The target was an SRPBCC family protein from Bacteroidota, or possibly one domain of it: MKSVITTMTINAPSDKVWGVIAKANGLEKWFSAIEKCELDGPAGPGAKRVCTTFQGNVLEETILAVDNDAMVFQYSIDRQDMLPTKDVLGTIHVTRLSDSETNVTWLANYNLLDQSMEQVVSSALDQLYQGGIKGIEDLINN

The starting design was a minibinder of 76 residues: MKEIRKFGPDIVLVLVKKGGKLIANIFRQNEDGSMEVDNVDVDKADELTEEIKEKILEVLKKYGDIEDVTFEVIER

Predicted complex (target, then binder):
Amino acid sequence: MKSVITTMTINAPSDKVWGVIAKANGLEKWFSAIEKCELDGPAGPGAKRVCTTFQGNVLEETILAVDNDAMVFQYSIDRQDMLPTKDVLGTIHVTRLSDSETNVTWLANYNLLDQSMEQVVSSALDQLYQGGIKGIEDLINN
Amino acid sequence: MKEIRKFGPDIVLVLVKKGGKLIANIFRQNEDGSMEVDNVDVDKADELTEEIKEKILEVLKKYGDIEDVTFEVIER
């Protein structure tokens, strides 16, 4: 199984950063690749999330964990047409650095459908996650 | 099954079973604010065996004096 780990320090209080992530919906407000995001029911384990990108890709996801004490958010991608991956598990961990600075770590675990695509997939995920984390910072501060 | 556990202020273990796979992710925040992540993943693992617990504990020991960990695995 492959992994991608993206960590960024952002200028925002950790409770606000966690509040954005823990909602599990509203990705279109901060994640620039996402045109539409729909969450079926309350944000919690078992909830289904469907995201559509501006390129028309669809990601069907299940929320697996929303742990407020550890500030850990976890989801699976059950079906997608954006990247040649399967068995995708996404984990976001929020860590307080100070009253005004937060680490956000976005981890993907996955299998490749095409082993020749390893670098393309890892680079694409890292770029997406950097943009997403920056988008959270922008949402909070603007 | 999900288990999320903190070991002091710096280490978080995230243990997930999905589709017959068991994945343990260990997050450690360094003193400079950087994050280290380790994975223990097992295909076709229906339960947390002693071998898998030992692998997770071995990774945890890299980060501190974690001698033993009691795991509770709840399948729902």
């Amino acid at each position: 199984m492959k992994s991608v780990i993206t960590t960024m320090t952002i200028n925002a209080p950790s409770d606000k950063v966690w509040g954005v992530i823990a909602k599990a919906n509203g990705l279109e407000k901060w994640f620039s690749a996402i045109e539409k995001c729909e969450l079926d029911g309350p944000a919690g384990p078992g909830a289904k999330r469907v995201c559509t990108t501006f390129q028309g890709n669809v990601l069907e996801e299940t929320i697996l964990a929303v742990d407020n004490d550890a500030m850990v958010f976890q989801y699976s991608i059950d079906r997608q047409d954006m990247l040649p991956t399967k068995d995708v598990l996404g984990t976001i961990h929020v860590t307080r650095l100070s009253d005004s600075e937060t680490n956000v770590t976005w981890l993907a675990n996955y299998n490749l459908l095409d082993q020749s695509m390893e670098q393309v997939v890892s680079s694409a995920l890292d770029q997406l996650y950097q943009g997403g984390i920056k988008g959270i910072e922008d949402l909070i501060n603007n | 099954m999900k288990e999320i556990r903190k070991f002091g202020p710096d280490i978080v273990l995230v243990l997930v079973k999905k589709g017959g796979k068991l994945i343990a992710n260990i997050f450690r925040q360094n003193e400079d604010g950087s994050m280290e992540v380790d994975n223990v993943d097992v295909d076709k693992a229906d339960e947390l065996t002693e071998e898998i617990k030992e692998k997770i504990l071995e990774v945890l020991k890299k980060y501190g004096d974690i001698e033993d960990v009691t795991f509770e695995v709840i399948e729902r």

The site lay mostly on the target's strands, where hydrophobic residues such as Leu64, Val72, Leu89 and Leu107 were interspersed with polar ones such as Gln74, Thr91, His93 and Asn109, along with several aspartates. The binder faced it with four strands of its own. All structures and binding outcomes described here were computed from models of the complex, and none was measured.

The first mutant, p.Val14Ile, was predicted to be strongly deleterious. Val14, on the binder's second strand, had rested against the target's Val72, and with isoleucine there the complex could not be modeled with confidence. Since isoleucine adds only one carbon, the position may have had very little room to spare. The starting sequence remained the working design.

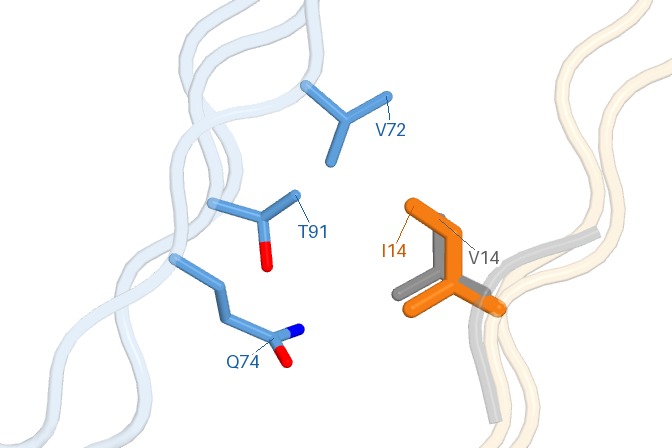
The site of p.Val14Ile near Val72, Gln74 and Thr91, with the old side chain in gray, the new one in orange and target residues in blue. Only one of the repeated predictions is pictured each time, with dashes for its possible hydrogen bonds; the text counts only contacts that most of the models share.

Further along that strand, p.Lys18Arg was predicted to be neutral. The lysine had lain against the target's Ser76, whereas arginine formed a salt bridge with Asp78, touched Asp87 and hydrogen-bonded to the backbone of Ile77 and Val88. Binder Ile23 meanwhile lost contact with the target's Leu89. The new polar contacts may only have repaid the cost of shedding water, and the lysine stayed.

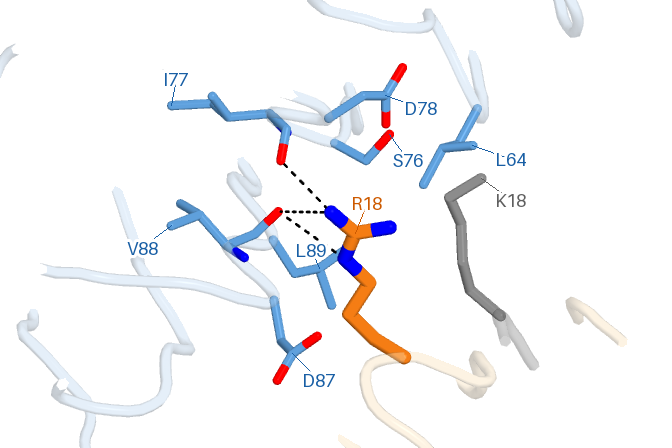
The p.Lys18Arg mutation with the target's Ser76, Ile77, Asp78, Asp87 and Val88.

The mutant p.Lys6Val/p.Lys18Arg/p.Asp41Asn was far less likely to bind, by the model, and was discarded. No reliable arrangement of the complex emerged. Binder Lys6 had met the target's Asp69 and Ala70 from the first strand, while Asp41, on the fourth, had only grazed the target's Met1. Arg18 had been tolerated alone, so losing a positive charge beside Asp69 was a plausible cause, though it was not isolated.

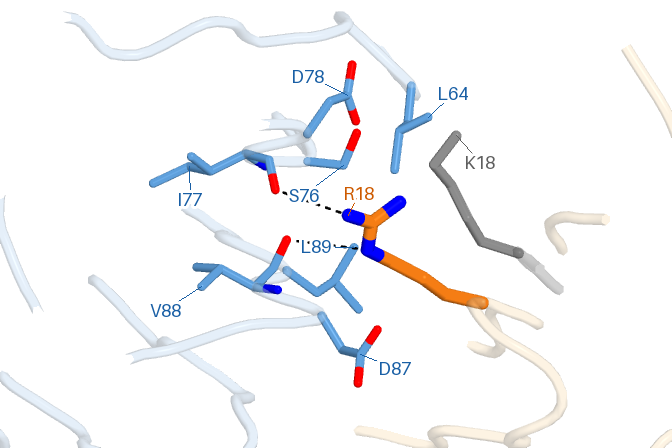
The p.Lys18Arg mutation of this mutant, near the target's Ser76, Asp78 and Asp87.

Predicted binding was essentially unchanged by p.Asp41Ser. Serine, like aspartate, hardly reached the target's Met1, so the charge here seemed to matter little. The working design stayed as it was.

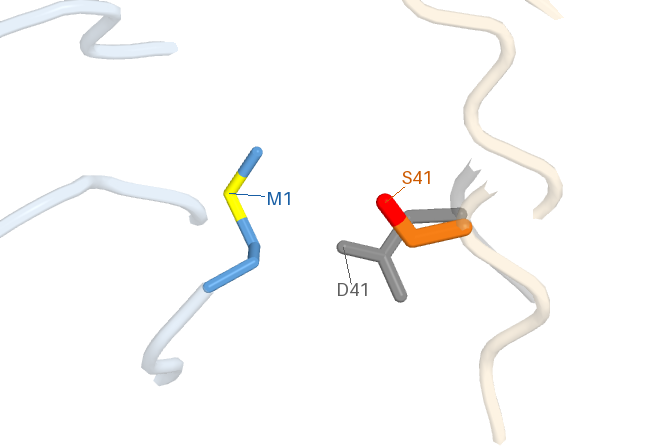
The p.Asp41Ser mutation beside the target's Met1.

Also on the fourth strand, p.Asn39Thr was computed to be highly favorable. Asparagine had hydrogen-bonded to the target's Ser3; threonine bonded to Asn109 instead, and binder Asp41 settled against the target's Met1. Threonine is β-branched and suits a strand better than asparagine does, so it may have steadied this part of the sheet while still offering a hydroxyl. This mutant became the working design.

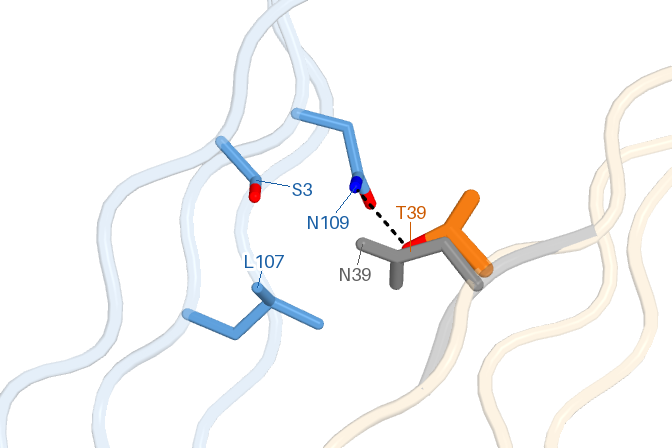
The p.Asn39Thr mutation with the target's Ser3, Leu107 and Asn109.

Next, p.Ile23Val/p.Arg28Lys/p.Asp41Ser was predicted to be beneficial. On the third strand, Val23 kept the isoleucine's contacts with the target's Met1 and Leu89, and neither residue at binder position 28 engaged the target consistently. Ser41 drew back from Met1. Binder Lys21 came to lie against the target's Asp87, while binder Val16 and Lys18 lost touch with the target's Leu89 and Ser76, respectively. These shifts did not explain the gain, and no single mutation could be credited. All three were carried forward.

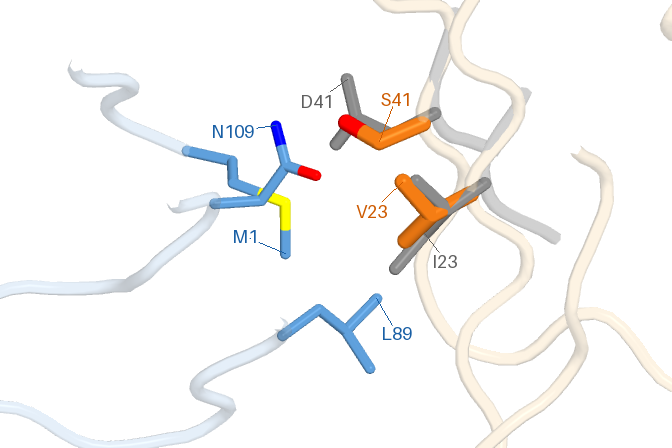
The p.Ile23Val and p.Asp41Ser mutations near the target's Met1, Leu89 and Asn109.

With p.Val14Gln/p.Lys21Asn/p.Met35His, predicted binding was much weaker. Gln14 traded the hydrophobic contact with the target's Val72 for hydrogen bonds to Gln74 and Thr91. Asn21 lay against the target's Met1 rather than Asp87, and His35, on the fourth strand, left the target's Thr105 to bond with Thr95 and Asn103. Binder Lys6 also lost a salt bridge to the target's Asp69. Burying polar groups in place of hydrocarbon may have cost more than the new bonds returned, but the mutations could not be judged separately, and none was kept.

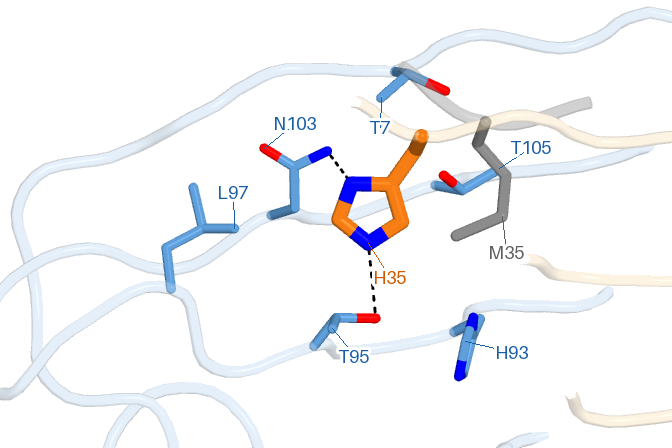
The p.Met35His mutation among the target's Thr95, Asn103 and Thr105.

The model found p.Gln29Leu neutral. Glutamine, on the third strand, had both touched and hydrogen-bonded to the target's Thr95, and leucine preserved only the packing. The bond was apparently dispensable, but glutamine remained in the working design.

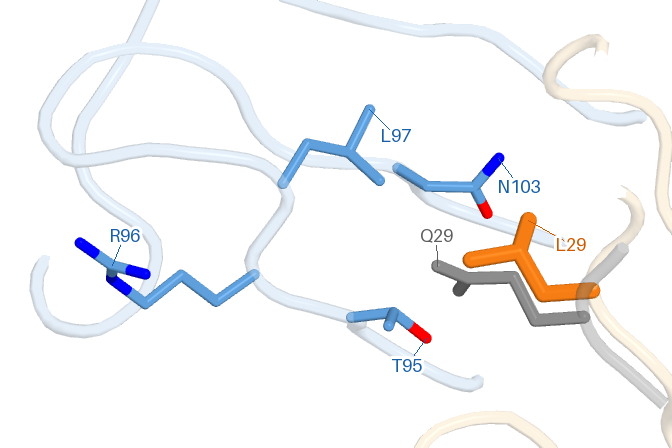
The p.Gln29Leu mutation near the target's Thr95, Arg96 and Leu97.

On the same strand, p.Phe27Asp was computed to be highly unfavorable and was dropped. The phenyl ring had spread across the target's Thr91, His93, Thr105 and Leu107, and the mutant gave no trustworthy complex. A short, charged side chain would probably leave that surface uncovered and be poorly solvated between the sheets.

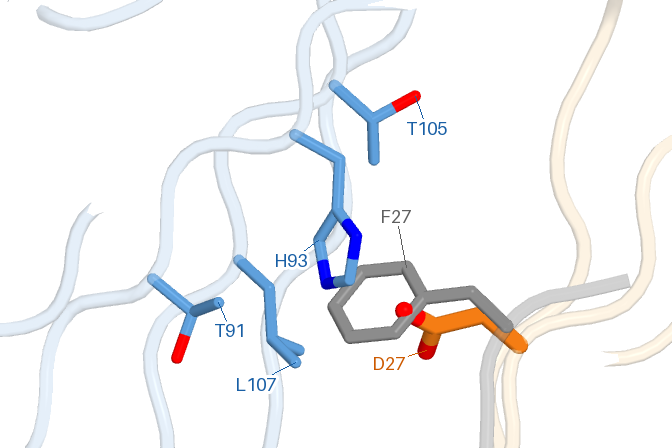
The p.Phe27Asp mutation facing the target's Thr91, His93, Thr105 and Leu107.

For p.Lys21Arg, predicted binding was about the same. Arginine kept the lysine's contact with the target's Asp87, added a salt bridge to it and reached Met1. Solvent screening at the rim of the site may have left that ion pair worth little, and the mutation was not retained.

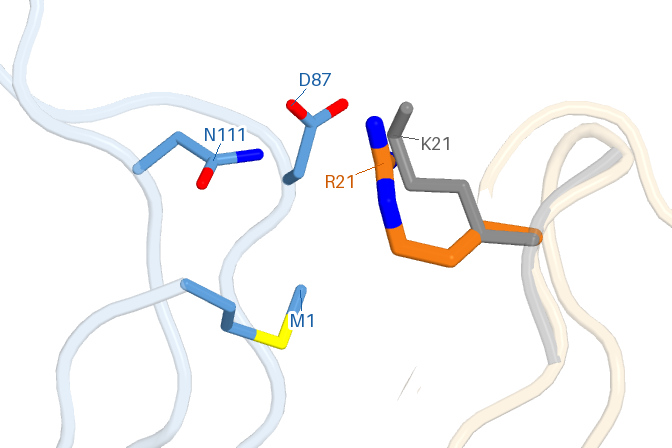
The p.Lys21Arg mutation with the target's Met1, Asp87 and Asn111.

At the start of the first strand, p.Lys2Val made the design more likely to bind, by the model. Lysine had touched only the target's Ala65 in the working design, whereas valine nestled against Leu64, Ala65 and Gln74. Binder Val16 and Lys18 also regained their contacts with the target's Leu89 and Ser76. A compact, strand-favoring hydrophobic residue seemed to seat this edge better than a flexible, charged one. The mutant became the working design.

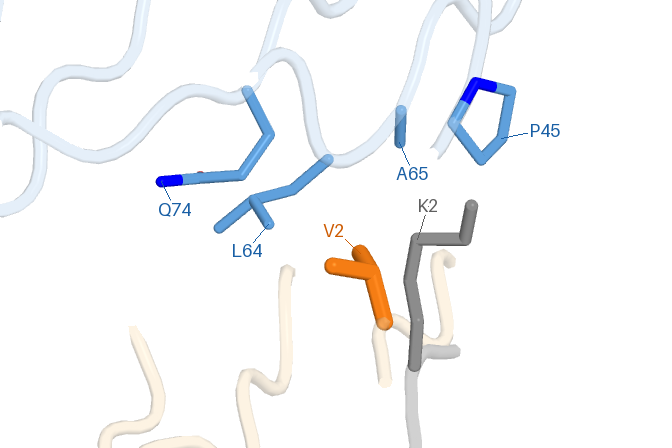
The p.Lys2Val mutation beside the target's Leu64, Ala65 and Gln74.

The p.Lys18Ser mutation was computed to be neutral. Lysine had been touching the target's Ser76 and forming a salt bridge with Asp78, and serine made no lasting contact at all. Together with the arginine result, this suggested that the position contributed little. Lysine was kept.

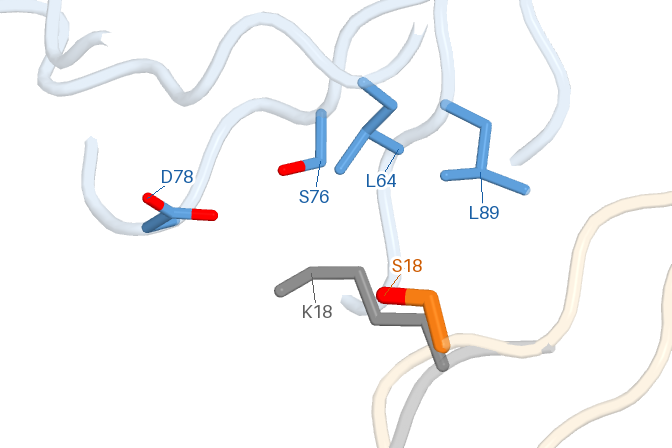
The p.Lys18Ser mutation near the target's Ser76, Asp78 and Leu89.

Predicted binding hardly moved with p.Met35Ile. Isoleucine exchanged the methionine's contact with the target's Thr105 for packing against Thr7, Thr95 and Asn103. Among the shifts nearby, binder Thr39 lost its hydrogen bond to the target's Asn109, and binder Val37 parted from the target's Leu107. Gains and losses may have canceled, and methionine stayed.

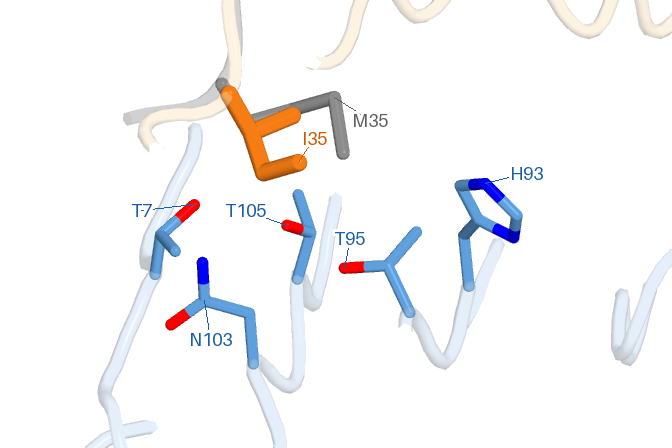
The p.Met35Ile mutation among the target's Thr7, Thr95, Asn103 and Thr105.

In a binder loop, p.Asp43Glu was predicted to be neutral. Aspartate had made no persistent contact, while the longer glutamate brought its negative charge close to the target's Asp87. Binder Lys21 formed a salt bridge with that same aspartate, perhaps offsetting the repulsion. The working design was unchanged.

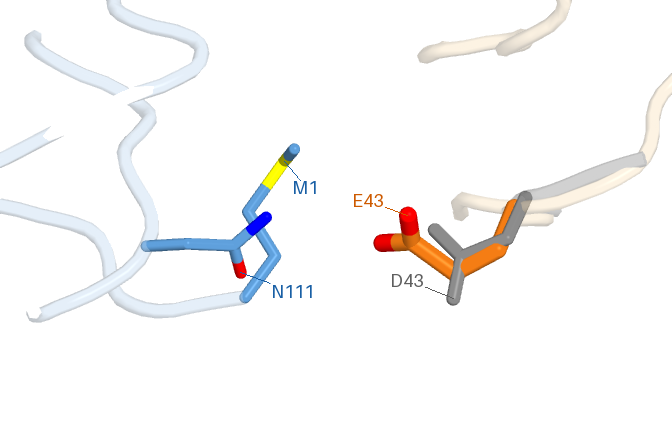
The p.Asp43Glu mutation with the target's Met1 and Asn111.

The combination p.Lys18Arg/p.Gln29Leu/p.Thr70Ser left predicted binding much as it was. Arg18 kept the salt bridge to the target's Asp78, hydrogen-bonded to Ser76 and reached Leu64, but also approached the like-charged Lys48. Leu29 gave up the hydrogen bond to the target's Thr95 and added packing on Leu97. Binder position 70, in a loop, had no regular contact with either side chain. The result agreed with the earlier single mutants at positions 18 and 29, and nothing was adopted.

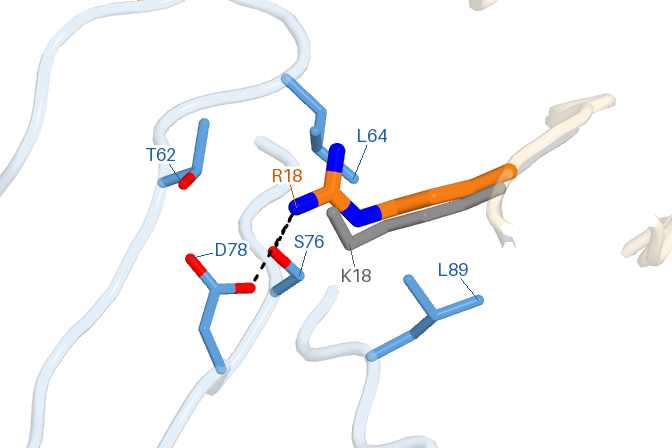
The p.Lys18Arg mutation of this combination, with the target's Leu64, Ser76 and Asp78.

Back on the second strand, p.Val16Asn was predicted to be deleterious. Valine had packed against the target's Gln74 and Leu89, whereas asparagine only hydrogen-bonded to Gln74. That bond probably could not replace the hydrophobic cover over Leu89, and asparagine is also the poorer strand former. Valine was retained.

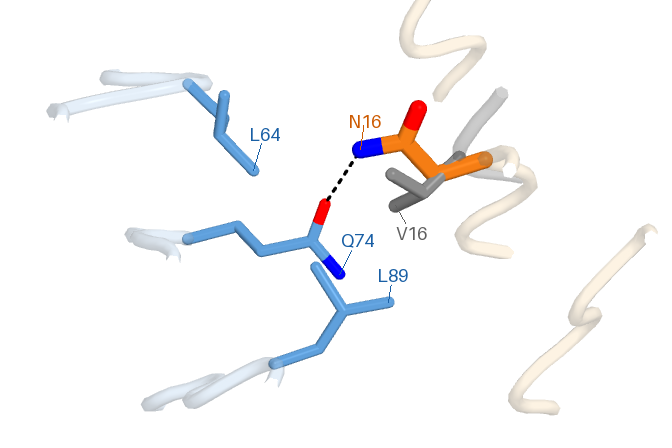
The p.Val16Asn mutation near the target's Leu64, Gln74 and Leu89.

Predicted binding was far weaker for p.Lys6Tyr/p.Val16Ile/p.Phe27Ile, and the model could not place this binder with any confidence. Lys6 had contacted the target's Ala70, Val16 its Gln74 and Leu89, and Phe27 the patch around its His93 and Leu107. Loss of the broad ring was a reasonable suspect, given the aspartate result, but added bulk at binder position 6 or 16 could also have contributed. The mutant was set aside.

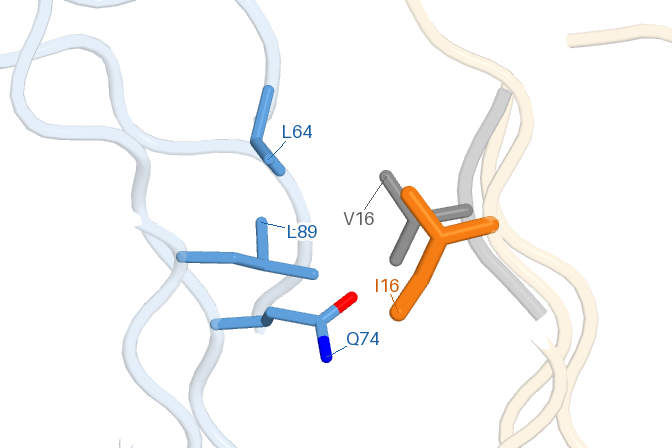
The p.Val16Ile mutation with the target's Leu64, Gln74 and Leu89.

On the first strand, p.Ile4His was computed to be unfavorable and was not kept. Histidine preserved the isoleucine's contacts with the target's Asp67 and Val72 and added hydrogen bonds to Asp67 and Gln74. However, binder Val2 lost the target's Ala65 and Gln74, and binder Val12 lost the target's His93. Despite some new contacts around the third strand and at binder Lys18, the polar ring may have unsettled the neighboring valines.

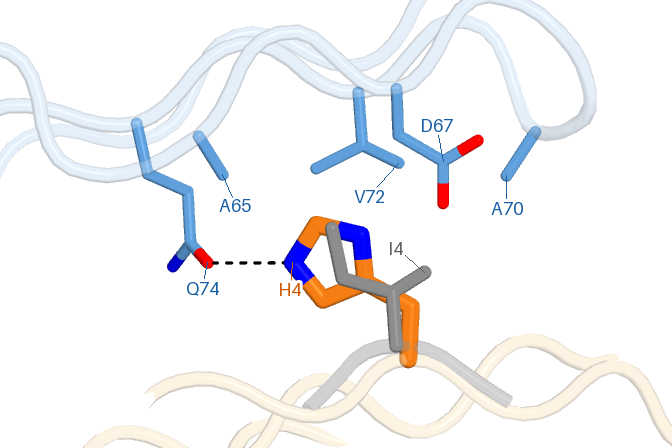
The p.Ile4His mutation beside the target's Asp67, Val72 and Gln74.

The best design overall was p.Lys2Val/p.Ile23Val/p.Arg28Lys/p.Asn39Thr/p.Asp41Ser, with a confidently modeled interface and much stronger predicted binding than the starting design.

Its sequence was: MVEIRKFGPDIVLVLVKKGGKLVANIFKQNEDGSMEVDTVSVDKADELTEEIKEKILEVLKKYGDIEDVTFEVIER

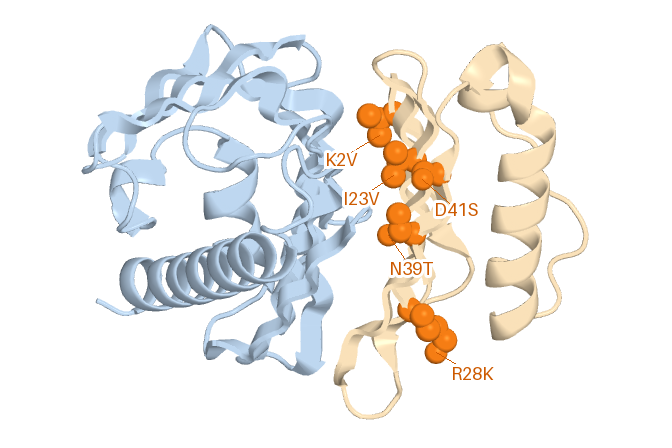
The final complex, with the target in pale blue, the binder in pale orange and the side chains that differ from the start as orange spheres.

For this target, the predictions favored a sheet of closely fitting, mostly hydrophobic side chains. The interface was carried by binder Val2 against the target's Leu64 and Ala65, Ile4 and Val14 against its Val72, Val16 against its Gln74 and Leu89, and the aromatic Phe27 across its Thr91, His93, Thr105 and Leu107. At binder position 39, threonine, a small, strand-forming polar residue within reach of the target's Asn109, was much preferred to asparagine.

Binder positions 18, 21, 29, 35, 41 and 43 tolerated the single mutations tried, and adding or removing salt bridges at the rim made little predicted difference. The model argued against extra bulk at position 14, loss of the ring at 27, and polar replacements at 4 and 16, even when these made new hydrogen bonds. Binder Lys6 was replaced only alongside other mutations, so its importance remained uncertain.